Q: The target is a bacterial 6-carboxy-5,6,7,8-tetrahydropterin synthase, with this sequence: MKTSITKICTFAAAHSLPNHQGRCRNLHGHTYTLEVTVEGAIREDGPAAGMVLDFADLEQAIEDLVLSRLDHSYLNEVLEVVPTAEAIAGWVFTVLRQRGLPVTRVRLWESPTSHADVTE

The binder is a nanobody (VHH), which starts as: QLQLVESGGGLVQPGGSLRLSCEASGFTFTRGSRYWYRQAPGKQRELVAFIYYSGGAIYADSVKGRFTISRDNAKNTVYLQMNSLRPEDTAIYYCAKIYEENGEYEFYWGKGTPVTVSS

The predicted pose of the binder on its target:
């Protein structure tokens, strides 16, 4: 049995897709919904006993490492690549993994019906 | 009312320094990134630097090592310290931020502060 937890948050950001043939070539934006999933063993002792990770700790990490840079930002200046939903989700995955979080999936919704997933 | 107000521009000799300020007011979201752009006569507006809410900064190659961006979040103000100024730094300097309303996104621009570097 594998156990995981997911934290969901939102942020607003702008981007442009310079190789696109339509309106996406110009600056535009989305309110993104970000889902971050971590997997791990359920802890048996300490203040997080019974948890994979405390949700408050996961939320703080997302705020400190991700939202502080993406929220109300022009993403073309944040990422080294064209900031498609896939690229943004990949960036989030990488940033959180580099800081030692056991992230196994990042799902980024750029609309209520469209999302990108990045998995281990 | 939404405002970005730049100040601190002027005339300075090559090798000199200026410190620009930009105060934002009236925005409901204050935790976004803050930007400095510049536009020289006959040129397109170009990025100089921007700063995340947490204080991390990104610079254009042409200003690295000479310019420093900083922010005072309590005053909703961003600064640009410009050292070792060169004639090619002559431009109107604009601060900017992302503004979102009802799913529409744009750079919101200040009115600009002119900087002239010449003998």
């Amino acid at each position: 049995m594998k156990t995981s937890i997911t934290k969901i948050c939102t942020f607003a950001a702008a981007h442009s897709l310079p190789n696109h043939q339509g309106r996406c070539r110009n600056l535009h934006g989305h309110t993104y919904t970000l889902e971050v999933t971590v997997e791990g063993a359920i802890r048996e002792d300490g203040p997080a006993a019974g948890m994979v990770l405390d949700f408050a700790d996961l939320e703080q990490a997302i705020e400190d490492l991700v939202l502080s840079r993406l929220d109300h930002s022009y993403l073309n200046e944040v990422l080294e690549v064209v900031p498609t939903a896939e690229a943004i989700a990949g960036w989030v995955f990488t940033v959180l993994r580099q800081r030692g979080l056991p992230v196994t999936r990042v799902r980024l919704w750029e609309s209520p019906t469209s999302h990108a997933d990045v998995t281990e | 009312q939404l405002q970005l107000v730049e100040s601190g521009g002027g005339l300075v000799q090559p090798g000199g320094s200026l410190r620009l300020s930009c105060e934002a007011s009236g925005f409901t979201f204050t935790r976004g990134s803050r930007y400095w752009y510049r536009q020289a006569p006959g040129k397109q507006r170009e990025l100089v630097a921007f700063i995340y809410y947490s204080g991390g900064a990104i610079y254009a190659d042409s200003v690295k090592g000479r310019f420093t961006i900083s922010r005072d979040n309590a005053k909703n103000t961003v600064y640009l310290q410009m050292n070792s100024l060169r004639p090619e730094d002559t431009a109107i300097y604009y601060c900017a931020k992302i503004y979102e309303e009802n799913g529409e996104y744009e750079f919101y621009w200040g009115k600009g502060t002119p900087v002239t570097v010449s003998s």

Where do they meet?

A: The site spans target strand residues A12 to A14 and H28 to H30, loop residues L27 and D71 to Y74, and helical residues including E63, D64, S68, R69, E77 and V78. The binder's CDR1 lies along the D71 to Y74 loop, CDR2 faces the helical part, and CDR3 reaches the strands. Numbering is sequential along each chain and follows no antibody scheme. All structures and binding effects here are computational predictions, with no experimental measurements behind them. Each variant is compared with its parent, the best design up to that point.

Q: What does E106→I do in the binder's CDR3?

A: It is predicted to weaken binding, so the parent stays. E106 only grazes target L27, yet with isoleucine the nanobody cannot be placed reliably on the target. So faint a contact does not explain the loss.

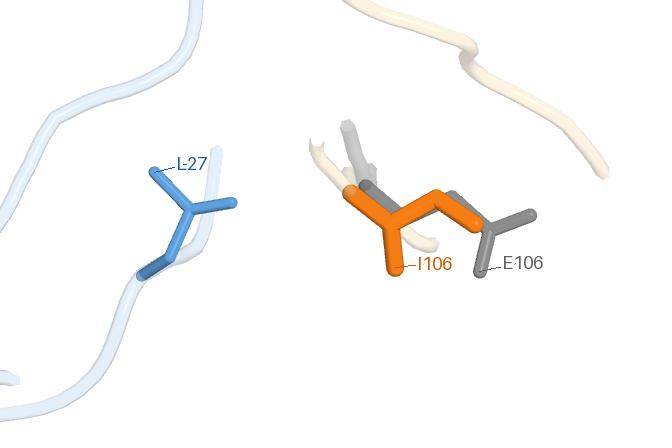
Binder replacement E106→I beside target L27, with the old side chain in gray, the new one in orange and the target in blue. The close-ups each come from a single predicted structure, whose polar contacts are dashed; the discussion ignores those that don't recur across predictions.

Q: And Y52→A, in CDR2?

A: Predicted affinity falls sharply, and tyrosine is kept. Binder Y52 rests against target R69, whereas the alanine variant has no dependable bound arrangement. An aromatic ring offers a broad surface to arginine's long side chain, which a methyl group probably cannot match.

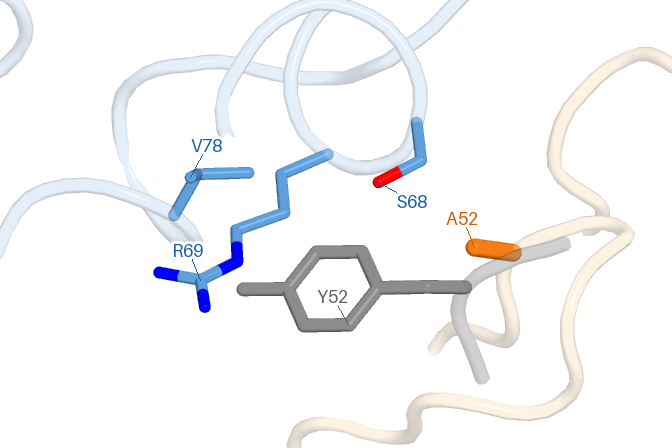
Binder Y52→A, shown with target S68, R69 and V78.

Q: What about its neighbour, Y53→G?

A: This is predicted to be tolerated, with no clear gain, so it is not carried forward. Tyrosine and glycine alike only brush target S68. Elsewhere, binder R31 gains packing and a salt bridge with target D71, while binder F29 loses contact with target H72. The ring at 53 appears to contribute little.

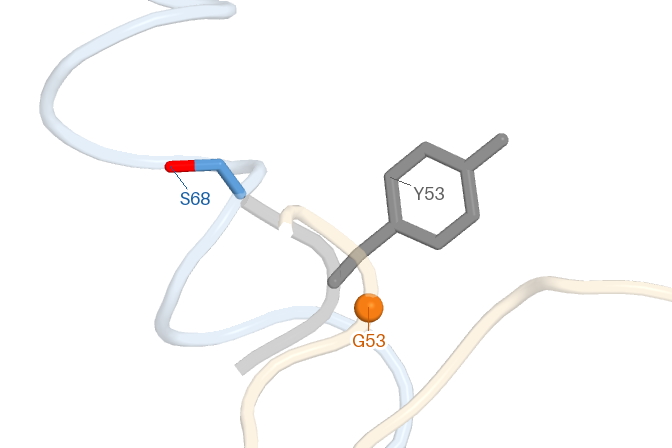
Binder Y53→G next to target S68.

Q: How does F107→E in CDR3 fare?

A: It ranks far worse and is dropped. Binder F107 lies against target L27 and Y74, and the glutamate variant yields no trustworthy model of the complex. A likely reason is that a charged group, costly to remove from water, replaces a ring suited to those hydrophobic neighbours.

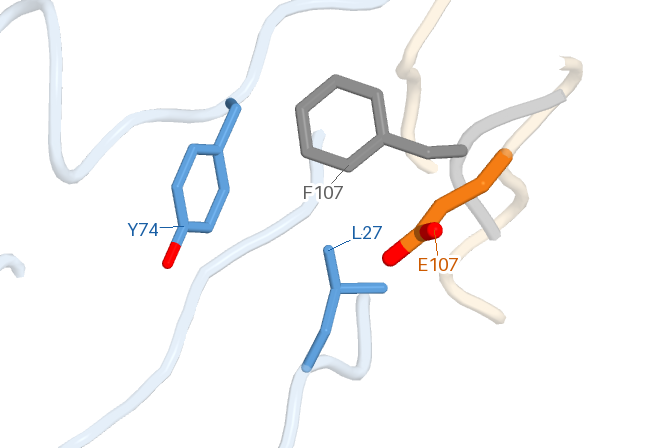
Binder F107→E, laid onto the parent's pose, with target L27 and Y74.

Q: What happens with S54→D in CDR2?

A: The modelled interface improves, and this variant becomes the parent. Serine hardly reaches target S68, while aspartate sits against it and forms a salt bridge with target R69. The gain could come from the charge, the fuller contact with the helix, or both.

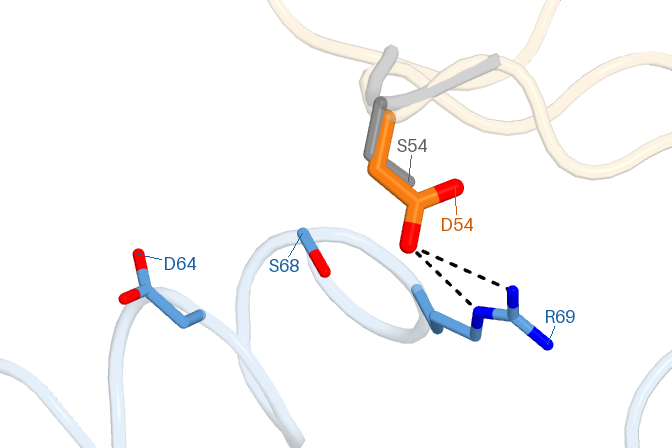
Binder S54→D among target D64, S68 and R69.

Q: And G32→Y, in CDR1?

A: It is predicted to be very damaging, so glycine remains. Binder G32 has only marginal contact with target D71 and H72, and with tyrosine the binding geometry becomes uncertain. There may be no room for a ring, or CDR1 may need a backbone shape that glycine allows. The contacts do not settle which.

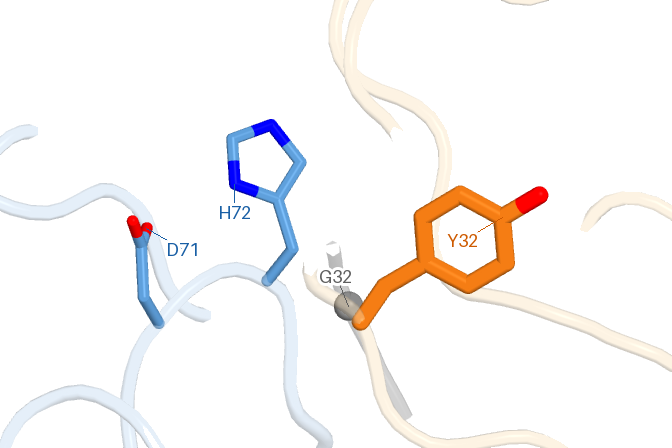
Binder G32→Y near target D71 and H72.

Q: What does I98→S do in CDR3?

A: The modelled interface deteriorates greatly, and the parent is unchanged. Binder I98 nestles against target A14, H72 and S73, spanning strand and loop. The serine variant has no reliable placement, plausibly because a small polar side chain leaves that space unfilled.

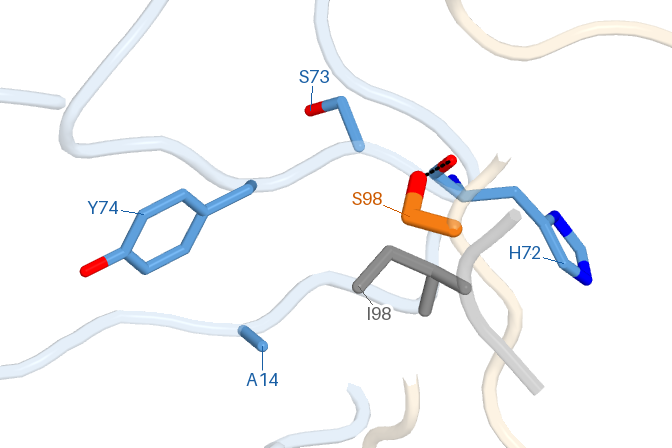
Binder I98→S with target A14, H72, S73 and Y74.

Q: How about R31→V in CDR1?

A: Predicted affinity is essentially unchanged, and the parent keeps arginine. The salt bridge from binder R31 to target E63 disappears, and valine merely skims target D71 and H72. Binder Y105 gains contact with target A14 but loses a hydrogen bond to target T31, and binder F29 no longer rests on target D71. The salt bridge seems dispensable, as charge pairs often are when water competes for them.

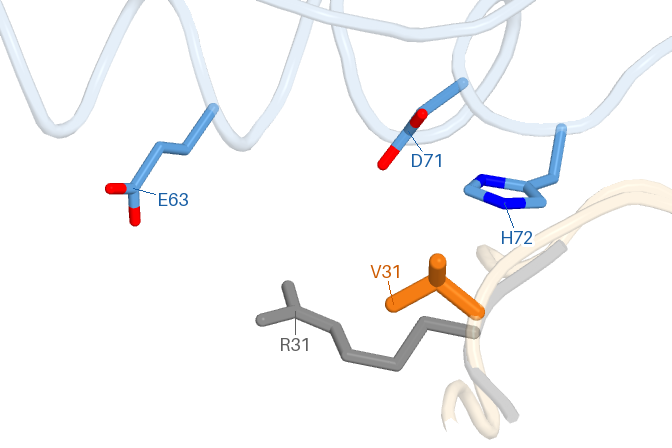
Binder R31→V alongside target E63, D71 and H72.

Q: What is the outcome of I98→N?

A: It is predicted to weaken binding severely, so isoleucine stays. In place of the parent's packing against target A14, H72 and S73, there is no convincing bound structure. Asparagine is much nearer isoleucine in size than serine is, which suggests that this position needs hydrophobic character or isoleucine's shape as well as volume.

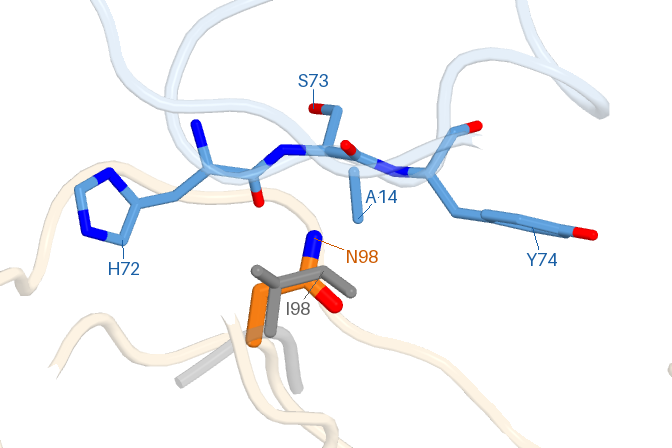
Binder I98→N, superimposed on the parent's pose, with target A14, H72, S73 and Y74.

Q: And F107→Y?

A: This variant ranks worse and is set aside. Tyrosine keeps phenylalanine's contact with target L27 but loses the one with target Y74. A new salt bridge between binder R31 and target D71 evidently does not compensate. The ring seems to preserve part of what glutamate loses, while the added hydroxyl may fit this hydrophobic patch poorly.

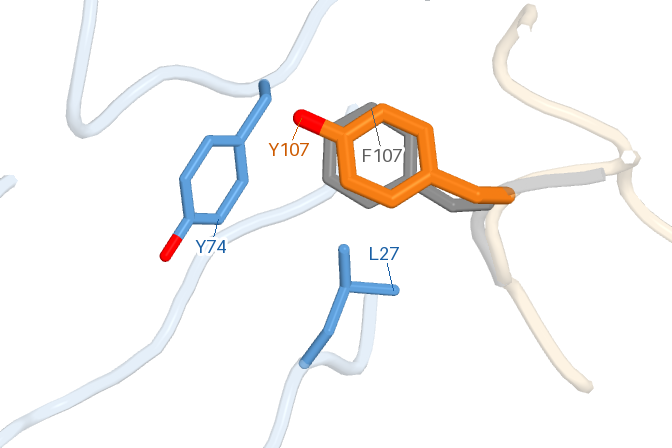
Binder F107→Y beside target L27 and Y74.

Q: The parent has aspartate at 54. What does D54→N do?

A: Predicted affinity rises, and asparagine is carried forward in the new parent. The salt bridge with target R69 is gone, but N54 still lies against target S68 and now hydrogen bonds to it and to the backbone of target D64. Binder Y105 also gains contact with target A14. An amide can donate hydrogen bonds where a carboxylate cannot, and it reaches farther than serine, so well-placed hydrogen bonding appears to matter more here than charge.

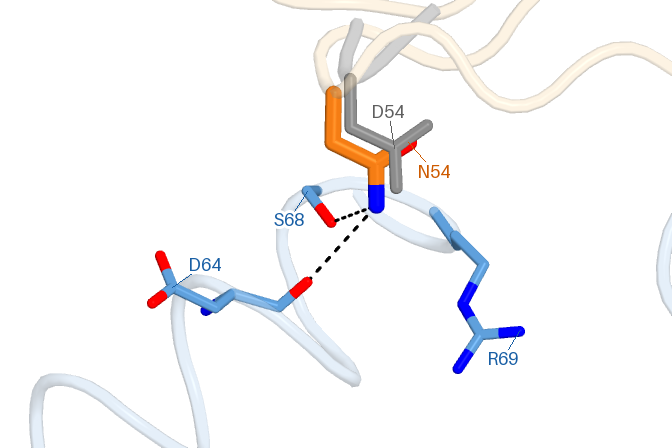
Binder D54→N with target D64, S68 and R69.

Q: What about S33→A in CDR1?

A: It ranks far worse, and serine is retained. Binder S33 makes a backbone-to-backbone hydrogen bond with target H72, and both touches and hydrogen bonds to target S73. Alanine is left with glancing contacts to target D71, H72 and S73. The parent's backbone hydrogen bond between binder Y53 and target S68 also goes, as does the contact of binder I98 with target A14. The small hydroxyl may therefore hold a wider stretch of the interface in register.

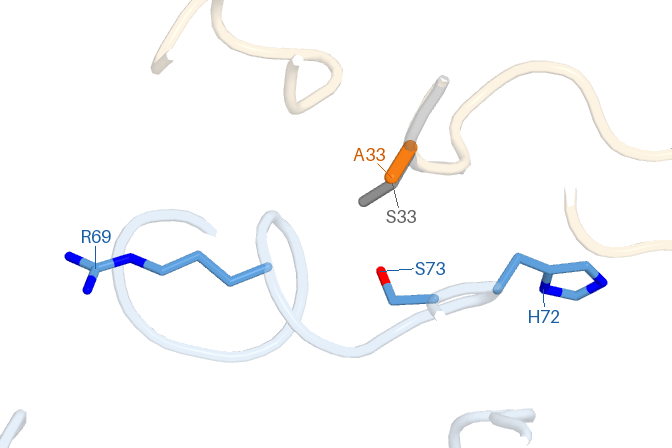
Binder S33→A near target R69, H72 and S73.

Q: How does Y35→G, also in CDR1, turn out?

A: Predicted affinity falls steeply, so the parent stands. Binder Y35 leans on target Y74 and hydrogen bonds to its backbone. The glycine variant cannot be positioned with confidence, presumably because it has no side chain to supply either interaction.

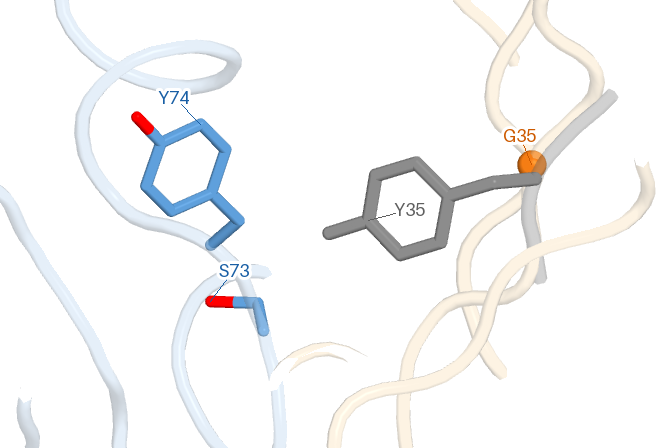
Binder Y35→G next to target S73 and Y74.

Q: And Y105→F in CDR3?

A: This replacement is predicted to strengthen binding, and the variant becomes the parent. Both rings lie across target A12, A13, A14, H28, G29 and H30. Phenylalanine gives up tyrosine's hydrogen bonds to the backbone of target H30 and T31 and to the T31 side chain, so the contacts alone do not explain the gain. Perhaps those bonds fail to repay the cost of taking the hydroxyl out of water.

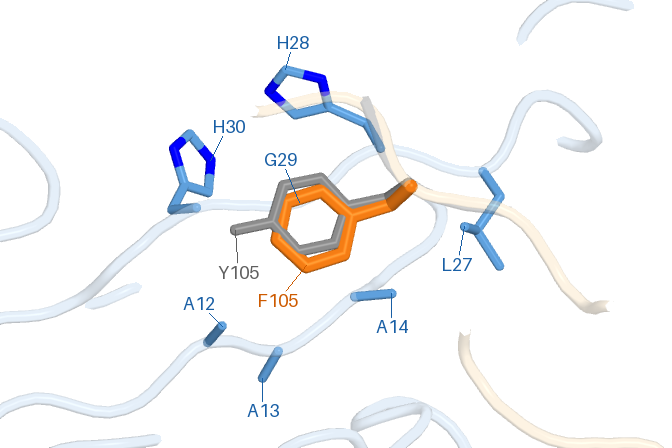
Binder Y105→F with target A12 to A14 and L27 to H30.

Q: What does Y52→R do in CDR2?

A: It is predicted to be highly damaging and is not adopted. In this parent, binder Y52 contacts both R69 and V78 of the target, while the arginine variant has no well-defined binding mode. A positive charge may be repelled by R69, and it is a poor partner for the nonpolar V78.

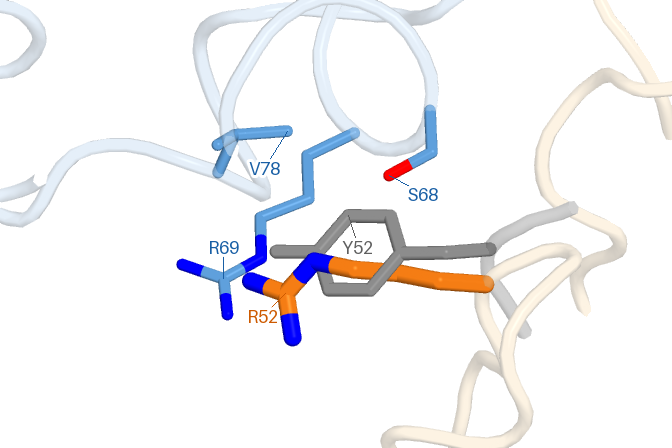
Binder Y52→R beside target S68, R69 and V78.

Q: What about Y52→W?

A: The modelled interface deteriorates, so tyrosine stays. Tryptophan still rests on target R69 and adds a hydrogen bond to its backbone, but contact with target V78 is lost. So is the backbone hydrogen bond between binder Y53 and target S68, which suggests that the larger ring nudges CDR2 out of position.

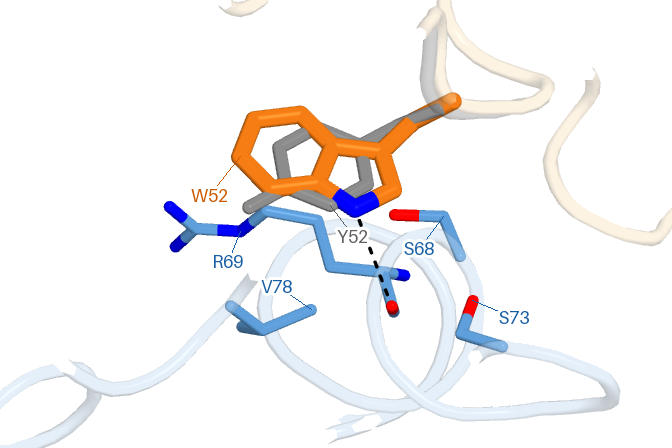
Binder Y52→W among target S68, R69, S73 and V78.

Q: And Y52→V?

A: It ranks worse, leaving the parent in place. Valine keeps the contact with target R69 but does not reach target V78, which binder F50 touches instead. A branched hydrophobic side chain seems to do part of tyrosine's job, more than alanine can, without matching the ring's span.

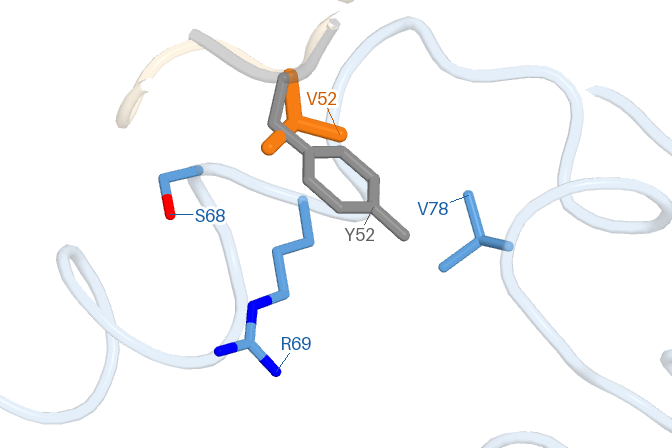
Binder Y52→V with target S68, R69 and V78.

Q: Which design ranks best overall?

A: The one carrying S54→N/Y105→F, with position 54 reached by way of aspartate. It ranks far better than the start, and its interface is predicted with moderate confidence. Its sequence is: QLQLVESGGGLVQPGGSLRLSCEASGFTFTRGSRYWYRQAPGKQRELVAFIYYNGGAIYADSVKGRFTISRDNAKNTVYLQMNSLRPEDTAIYYCAKIYEENGEFEFYWGKGTPVTVSS

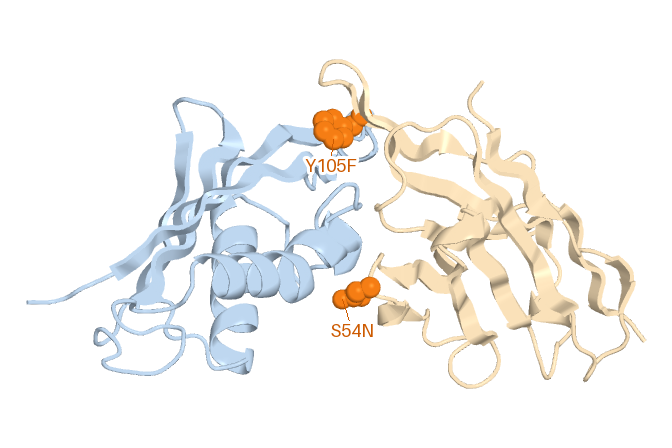
The whole final complex, with the target in pale blue, the binder in pale orange and the changed side chains, N54 and F105, as orange spheres.

Q: What does this target want from a binder?

A: The predictions favor hydrophobic side chains at key CDR3 positions: I98 between target A14 and the H72 to Y74 loop, F105 across the strands, and F107 against target L27 and Y74. At both 105 and 107, phenylalanine is preferred to tyrosine.

In CDR1 they favor glycine at 32, serine at 33 to hydrogen bond with target H72 and S73, and tyrosine at 35 to reach the backbone of target Y74. In CDR2 they favor tyrosine at 52, spanning target R69 and V78, and a neutral amide at 54 for target D64 and S68. Binder F29 contacts target D71 and H72, and binder L47 and F50 contact target E77, but no variant tests them. The side chains at binder 31 and 53 appear less important, though each is tested with only one replacement.

The predictions argue against polar residues at binder 98 and 107, a bulky ring at 32, removing the hydroxyl at 33 or the side chain at 35, and smaller, larger or positively charged replacements at 52. They also disfavor isoleucine at 106, for reasons the contacts leave open.